Side-chain replacements in a nanobody against a virion structural protein

The target is a virion structural protein from Caudoviricetes.

Target sequence: MAAVALNTFKTIRHNLTNSTVGIYTAPIGVASIIVSAQIANISTGNTTYLATFSHFRTEGGQFDLIKDGGIPVKDALSPLTGRLVLETDDEIRVSSNENGVLQITMSVLETAKG

Starting nanobody, numbered sequentially along the chain: QVQLVESGGGLVQAGGSLRLSCAASGADFSRYSMTWFRQAPGKEREFVAAVSPSGRLTTYLPSVKGRFTISRDNAKNTVYLQMSSLKPEDTAVYYCGGMESFLNRDEDEVDYWGQGTQVTVSS

Folding the sequences together gives this model.
Amino acid sequence: MAAVALNTFKTIRHNLTNSTVGIYTAPIGVASIIVSAQIANISTGNTTYLATFSHFRTEGGQFDLIKDGGIPVKDALSPLTGRLVLETDDEIRVSSNENGVLQITMSVLETAKG
Amino acid sequence: QVQLVESGGGLVQAGGSLRLSCAASGADFSRYSMTWFRQAPGKEREFVAAVSPSGRLTTYLPSVKGRFTISRDNAKNTVYLQMSSLKPEDTAVYYCGGMESFLNRDEDEVDYWGQGTQVTVSS
């Protein structure tokens, strides 16, 4: 019982918008590890769209891991080169320069603290 | 699963105050960012306020900022919305919700909803 409750893998999926939106906020009592993320341009046509992928923390605010990263049509961008650890209330935030053209899929591992 | 039950709604005069409560039962209340939405007659449901899992971060619809305060008590599995300086345009059914992110105002991303509590502000 406890081992299953101590480790949880989650897949987070979101459409990006032209406003900054949080897609995952680390809960109390767990260490959250962002294992992977991929942002895909799913639009029709030939336009490259821009994605921003950010870490937010109460102290210090928002830091961009990718800012205005260009993603050509029929292509995708991985905003992480390694794993990213989140503390309680830390948040992954995303934005695009256009609504409804970019989608993110992100894998998260939550492990219990203690 | 999480079950959410709102209470504290009612009829109040403009300029008055109300405190809404949202009691959660079931597992894992502390894992969620908690949010309040409202829906006035003939309008779409709109975001009002959110609070992070620890309770340290809050955000508000601009038109209620300074008048409404969201908070949570994780020991009691309860979320509150303290409303003051109420206006007739605050009349709505108020819904409590739980979601996996704090800075997200999309009602379609809310994982759990309460049944709502009516707030009516008379002029």
């Amino acid at each position: 019982m406890a081992a299953v409750a101590l480790n949880t893998f989650k897949t987070i999926r979101h459409n990006l918008t032209n406003s900054t939106v949080g897609i995952y906020t680390a809960p109390i009592g767990v260490a959250s590890i962002i294992v992977s993320a991929q942002i895909a341009n799913i639009s029709t046509g030939n336009t490259t769209y821009l994605a921003t992928f950010s870490h937010f923390r109460t102290e210090g605010g928002q830091f961009d891991l990718i800012k205005d990263g260009g993603i050509p049509v029929k292509d995708a961008l991985s905003p992480l080169t390694g794993r990213l650890v989140l503390e309680t209330d830390d948040e992954i935030r995303v934005s695009s320069n256009e609504n409804g053209v970019l989608q993110i899929t992100m894998s998260v591992l939550e492990t219990a603290k203690g | 699963q999480v079950q959410l039950v709102e209470s504290g709604g009612g009829l109040v005069q403009a300029g008055g105050s109300l405190r809404l409560s949202c009691a959660a039962s079931g597992a894992d209340f502390s894992r969620y960012s908690m949010t309040w939405f409202r829906q006035a007659p003939g309008k779409e449901r709109e975001f009002v306020a959110a609070v992070s899992p620890s309770g340290r971060l809050t955000t508000y619809l601009p038109s209620v900022k300074g008048r409404f305060t969201i908070s949570r008590d994780n020991a009691k599995n309860t979320v509150y919305l303290q409303m003051s300086s109420l206006k007739p345009e605050d009349t709505a059914v108020y819904y409590c919700g739980g979601m996996e992110s704090f800075l997200n105002r999309d009602e379609d991303e809310v994982d759990y909803w309460g049944q709502g509590t009516q707030v009516t502000v008379s002029s």

All structures and effects on binding are predicted by computer, not measured.

The first design changes proline 53 to valine in the nanobody's CDR2, which greatly loosens predicted binding. Pro53 rests against the target's Thr25 and Pro27, whereas the valine variant cannot be placed reliably on the target. The rigid proline ring may hold the loop in a shape that fits this surface.

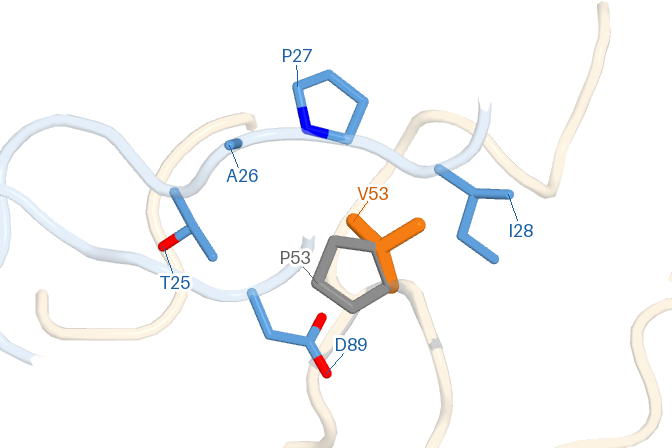
Proline 53 to valine, overlaid on the earlier pose, with the old side chain gray, the new one orange and target residues, including Thr25 and Pro27, blue. Here and below, any dashes link polar atoms that lie close in one sampled model; the text goes by what most predictions agree on, which may be fewer bonds.

Changing leucine 103 to glycine in CDR3 gives a large loss of predicted affinity. The leucine side chain lies against the target's Thr20 and Arg93, while its backbone hydrogen-bonds to Gly22 and Glu91. The variant has no dependable modelled complex, but glycine presumably sacrifices that packing and makes the backbone more mobile.

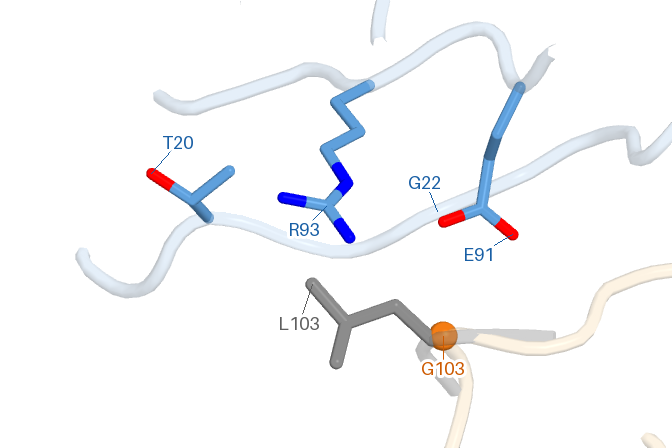
Leucine 103 to glycine, with target Thr20, Gly22, Glu91 and Arg93.

The next design combines serine 54 to threonine with glutamate 100 to threonine, and the result is a predicted gain in binding over the starting nanobody. In CDR2, Thr54 keeps serine's hydrogen bonds to target Asp89 and its contact with Ile28, and now also presses against Asp89. Nearby, the binder's Pro53 gains contact with target Ile28. In CDR3, Thr100 gives up a salt bridge to target Lys10 but retains the backbone hydrogen bond with Thr25. The extra methyl group at 54 may improve the fit, although neither replacement can be credited separately. Both are carried forward in the incumbent, the best design so far.

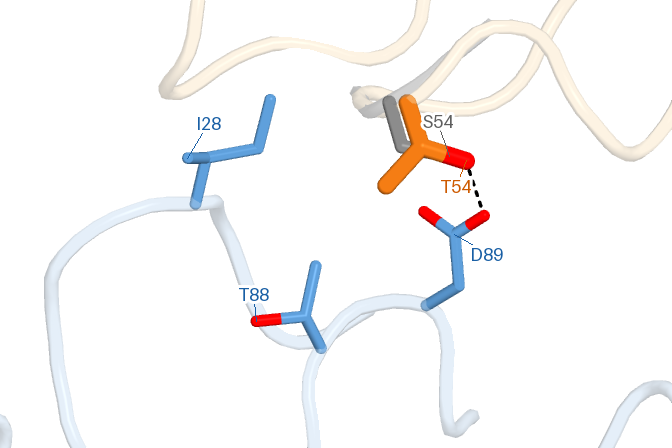
Serine 54 to threonine, with target Ile28, Thr88 and Asp89.

Engineered into the incumbent, serine 101 to alanine and leucine 103 to phenylalanine sharply weaken predicted binding. Ser101 hydrogen-bonds to the backbone of target Gly22 and fits along Gly22, Ile23 and Tyr24. Alanine lacks the hydroxyl, and phenylalanine is bulkier than leucine. Either could matter, and the variant's placement is too uncertain to tell.

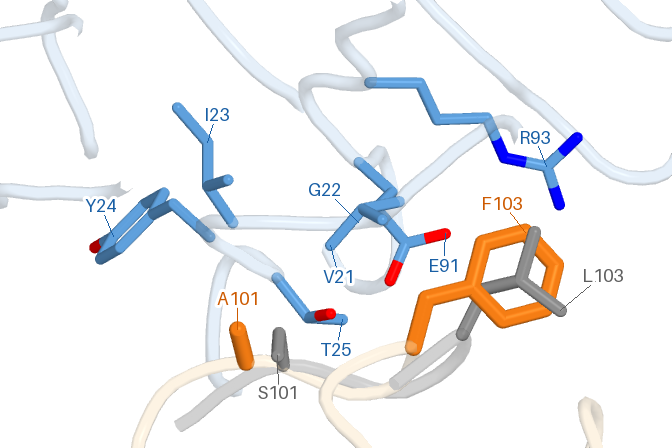
Serine 101 to alanine and leucine 103 to phenylalanine, with target Gly22, Ile23, Tyr24 and Arg93.

Arginine 31 to tyrosine, in CDR1, brings a steep fall in predicted affinity. Arg31 forms a salt bridge with target Glu110 and leans on Pro27, although it also sits near the like charge of Lys10. No trustworthy arrangement emerges for the tyrosine variant, so loss of the charge pair is only a plausible cause.

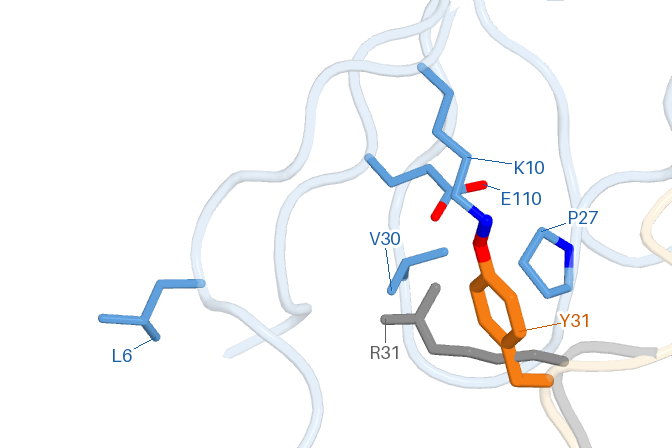
Arginine 31 to tyrosine, with target Lys10, Pro27 and Glu110.

For leucine 103 to isoleucine, the computed result is a large loss of binding relative to the incumbent. Leucine's fit against target Thr20 and Arg93 gives way to a poorly defined complex. Isoleucine is the same size but branches nearer the backbone, which suggests that shape matters here beyond hydrophobicity.

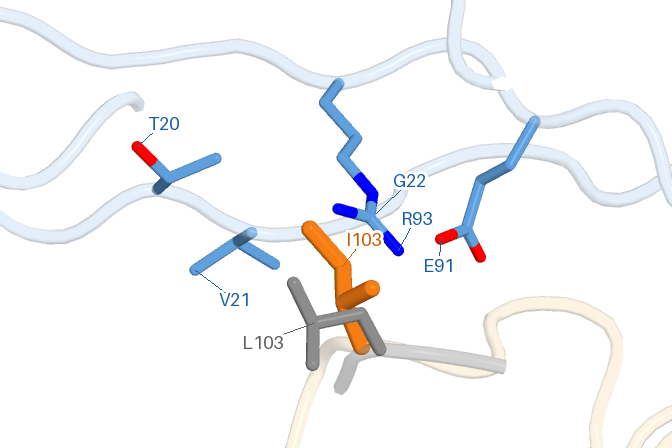
Leucine 103 to isoleucine, overlaid on the earlier pose, with target Thr20, Gly22, Glu91 and Arg93.

Introduced into the incumbent, arginine 31 to serine greatly loosens modelled binding. The short serine only grazes target Pro27 and makes no salt bridge to Glu110. Any relief from repulsion by target Lys10 is apparently worth less than arginine's reach and charge.

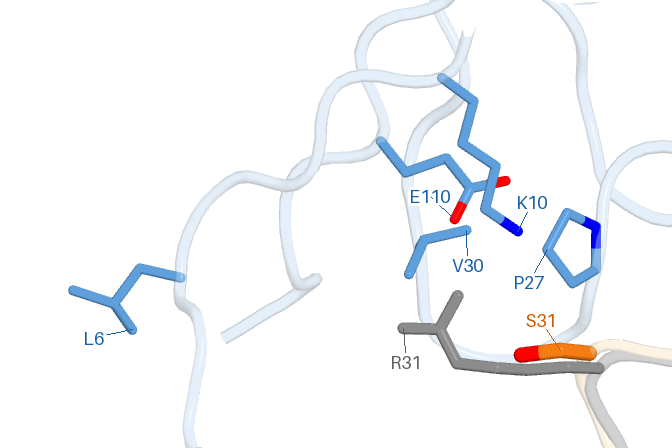
Arginine 31 to serine, with target Lys10, Pro27 and Glu110.

Serine 30 to glycine, also in CDR1, yields a gain in predicted affinity. Where serine simply rests against target Ile28, glycine forms a backbone-to-backbone hydrogen bond with it. Glycine allows conformations that other residues disfavor, and this probably lets the main chains align. Although the binder's Pro53 loses its contact with target Pro27, this design becomes the incumbent, carrying Gly30, Thr54 and Thr100.

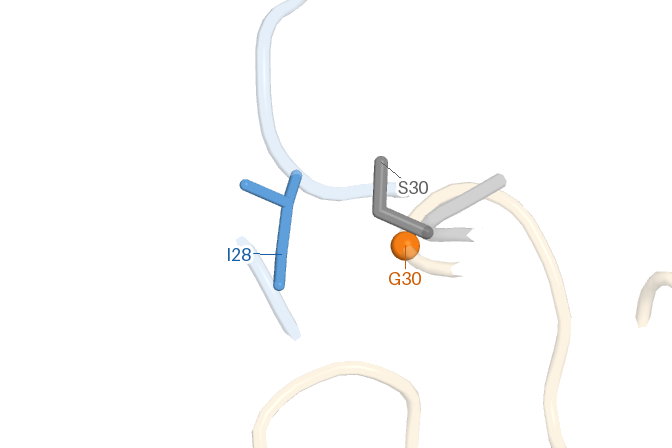
Serine 30 to glycine, with target Ile28.

When arginine 31 to tyrosine is paired with serine 101 to alanine, predicted binding falls far below the incumbent's. Tyr31 hydrogen-bonds to target Lys10 and Glu110 and lies against both and Pro27, but the salt bridge is gone. Ala101 loses the hydrogen bond to target Gly22 and touches only Ile23. The binder's Leu103 and Asn104 also lose contact with target Thr20 and Val21, respectively. The tyrosine's new interactions seem unable to offset these combined losses.

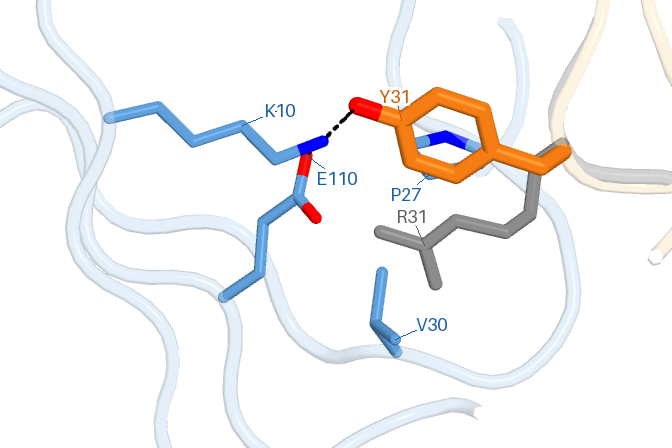
Arginine 31 to tyrosine, with target Lys10, Pro27, Val30 and Glu110.

Built into the incumbent's CDR2, serine 52 to threonine loosens predicted binding. Threonine keeps the hydrogen bond to target Asp89 and adds packing against it, while the binder's Asn104 loses its contact with target Val21. The added methyl group may shift the nanobody a little, so that closer contact in one loop costs contact in another.

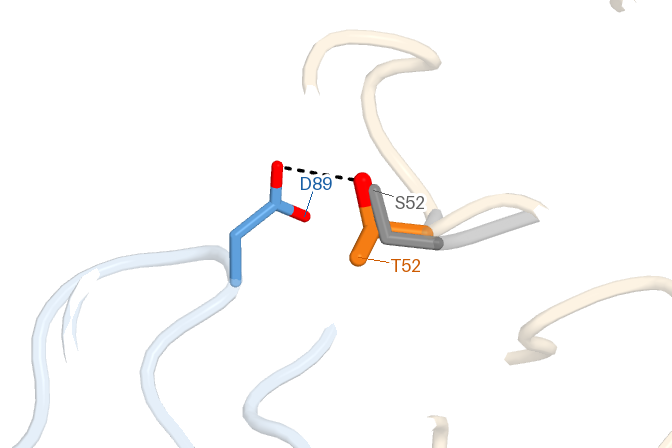
Serine 52 to threonine, with target Asp89.

Leucine 103 to glutamate produces a large drop in predicted affinity. A carboxylate might in principle pair with target Arg93, but no credible binding geometry is found. Leucine probably uses the nonpolar parts of target Arg93 and Thr20, a setting in which a charge would be costly to bury.

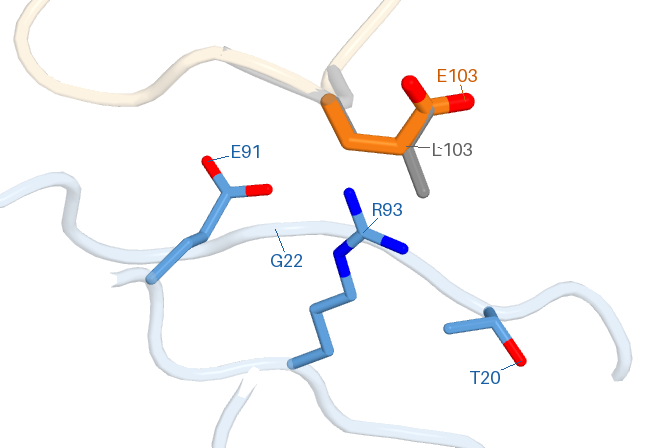
Leucine 103 to glutamate, with target Thr20, Gly22, Glu91 and Arg93.

For serine 101 to proline together with asparagine 104 to serine, the result is a large predicted loss of binding against the incumbent. The original residues meet the target strand from Val21 to Tyr24, and the new contacts cannot be established. Proline removes a hydroxyl and constrains the backbone, while the shorter serine may fall short of target Val21. Their effects cannot be separated.

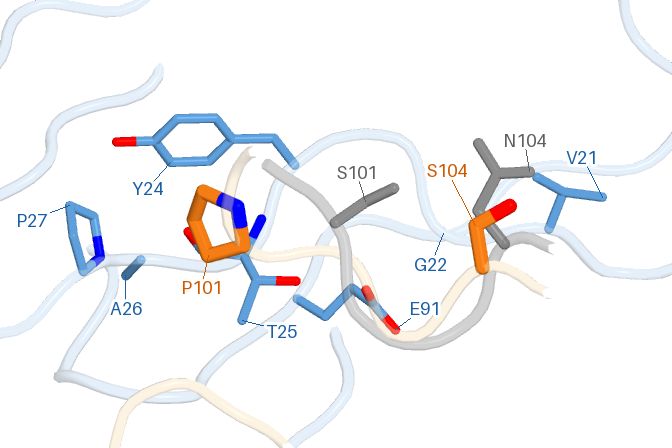
Serine 101 to proline and asparagine 104 to serine, overlaid on the earlier pose, with target Val21, Gly22 and Tyr24.

Engineered this time into the incumbent bearing Gly30, serine 101 to alanine and leucine 103 to phenylalanine again greatly weaken predicted binding. Here the contacts can be read, and Phe103 keeps the same target partners as leucine. Ala101 still touches target Gly22 and Ile23 but loses the hydrogen bond to Gly22 and the contact with Tyr24. The binder's Asn104 also parts from target Val21. The missing hydroxyl is a likely contributor, though the larger ring may share the responsibility.

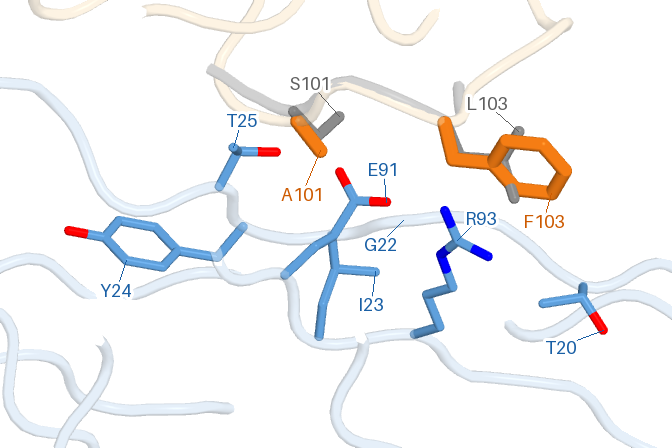
Serine 101 to alanine and leucine 103 to phenylalanine, with target Thr20, Gly22, Ile23, Tyr24 and Arg93.

Serine 52 to threonine with leucine 103 to phenylalanine gives a large loss of computed affinity. Thr52 again adds packing to its hydrogen bond with target Asp89. Phe103 retains the backbone hydrogen bonds and the contact with target Arg93, but not that with Thr20. The binder's Asn104 trades target Val21 for a hydrogen bond to the Gly22 backbone. The loss exceeds that for Thr52 alone, suggesting that phenylalanine carries its own cost in this pairing.

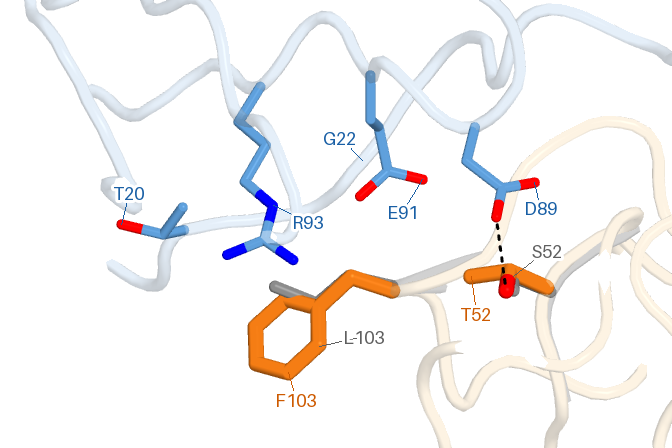
Serine 52 to threonine and leucine 103 to phenylalanine, with target Thr20, Asp89 and Arg93.

With glycine 30 to aspartate and arginine 31 to serine, the prediction is a loss of binding relative to the incumbent. Asp30 touches target Ile28 without glycine's backbone hydrogen bond, and Ser31 meets target Pro27 without the salt bridge to Glu110. CDR1 thus stays in contact but gives up polar interactions, which probably explains the decline.

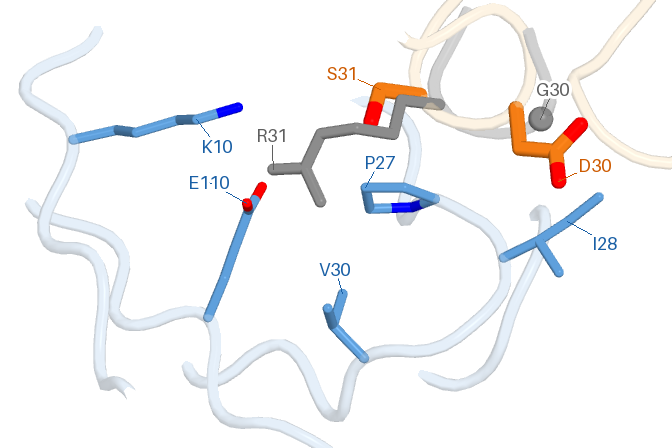
Glycine 30 to aspartate and arginine 31 to serine, with target Pro27, Ile28 and Glu110.

Placed in the incumbent's CDR1, serine 33 to aspartate severely weakens predicted binding. Ser33 only brushes target Thr25, and the variant has no well-defined placement, so the contacts do not explain the result. There may be little room here for a larger, charged group.

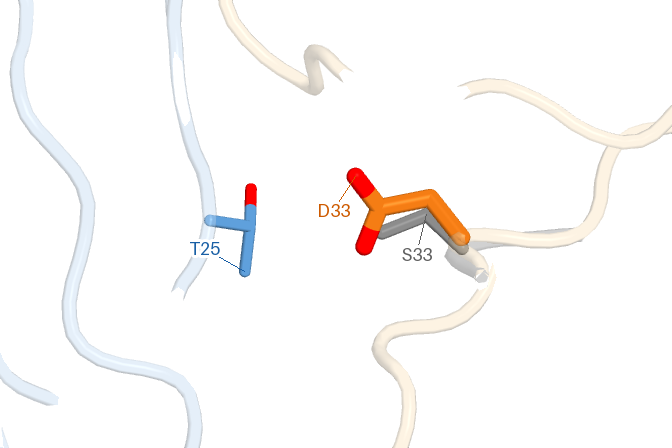
Serine 33 to aspartate, overlaid on the earlier pose, with target Thr25.

Serine 52 to tyrosine combined with leucine 103 to phenylalanine leads to much lower predicted affinity. The modelled complex is too uncertain to show what becomes of the hydrogen bond to target Asp89 or the packing against Thr20 and Arg93. Aromatic rings may crowd sites that suit the smaller residues.

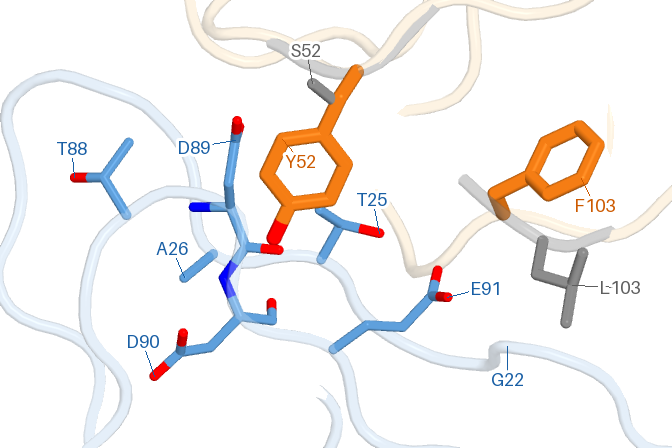
Serine 52 to tyrosine and leucine 103 to phenylalanine, overlaid on the earlier pose, with target Gly22, Asp89 and Glu91.

The best design overall carries serine 30 to glycine, serine 54 to threonine and glutamate 100 to threonine. It is predicted to bind far better than the starting nanobody, and its interface is modelled with confidence.

Final sequence: QVQLVESGGGLVQAGGSLRLSCAASGADFGRYSMTWFRQAPGKEREFVAAVSPTGRLTTYLPSVKGRFTISRDNAKNTVYLQMSSLKPEDTAVYYCGGMTSFLNRDEDEVDYWGQGTQVTVSS

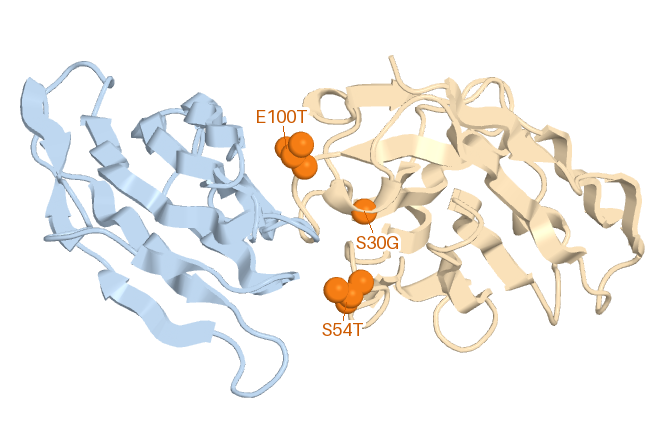
The final complex, with the target pale blue, the nanobody pale orange and the side chains that differ from the start as orange spheres.

Against this target, the predictions favor backbone hydrogen bonding supported by closely fitting side chains. In CDR3, the main chain of residues 100, 102 and 103 bonds to target Gly22, Thr25 and Glu91. A small hydroxyl-bearing serine is favored at 101, and leucine at 103 against target Thr20 and Arg93. Position 100 can do without its salt bridge, at least alongside Thr54. In CDR2, the preferred arrangement is Ser52 and Thr54 hydrogen-bonding to target Asp89, with proline between them. In CDR1, it is glycine at 30 for the backbone bond to target Ile28, and arginine at 31 to reach target Glu110.

The predictions disfavor extra bulk at binder position 52, valine at 53, aspartate at 33, tyrosine or serine at 31, and every replacement tried at 103, even isoleucine. Designs lacking the Ser101 hydroxyl also fare poorly, although each carries another replacement as well.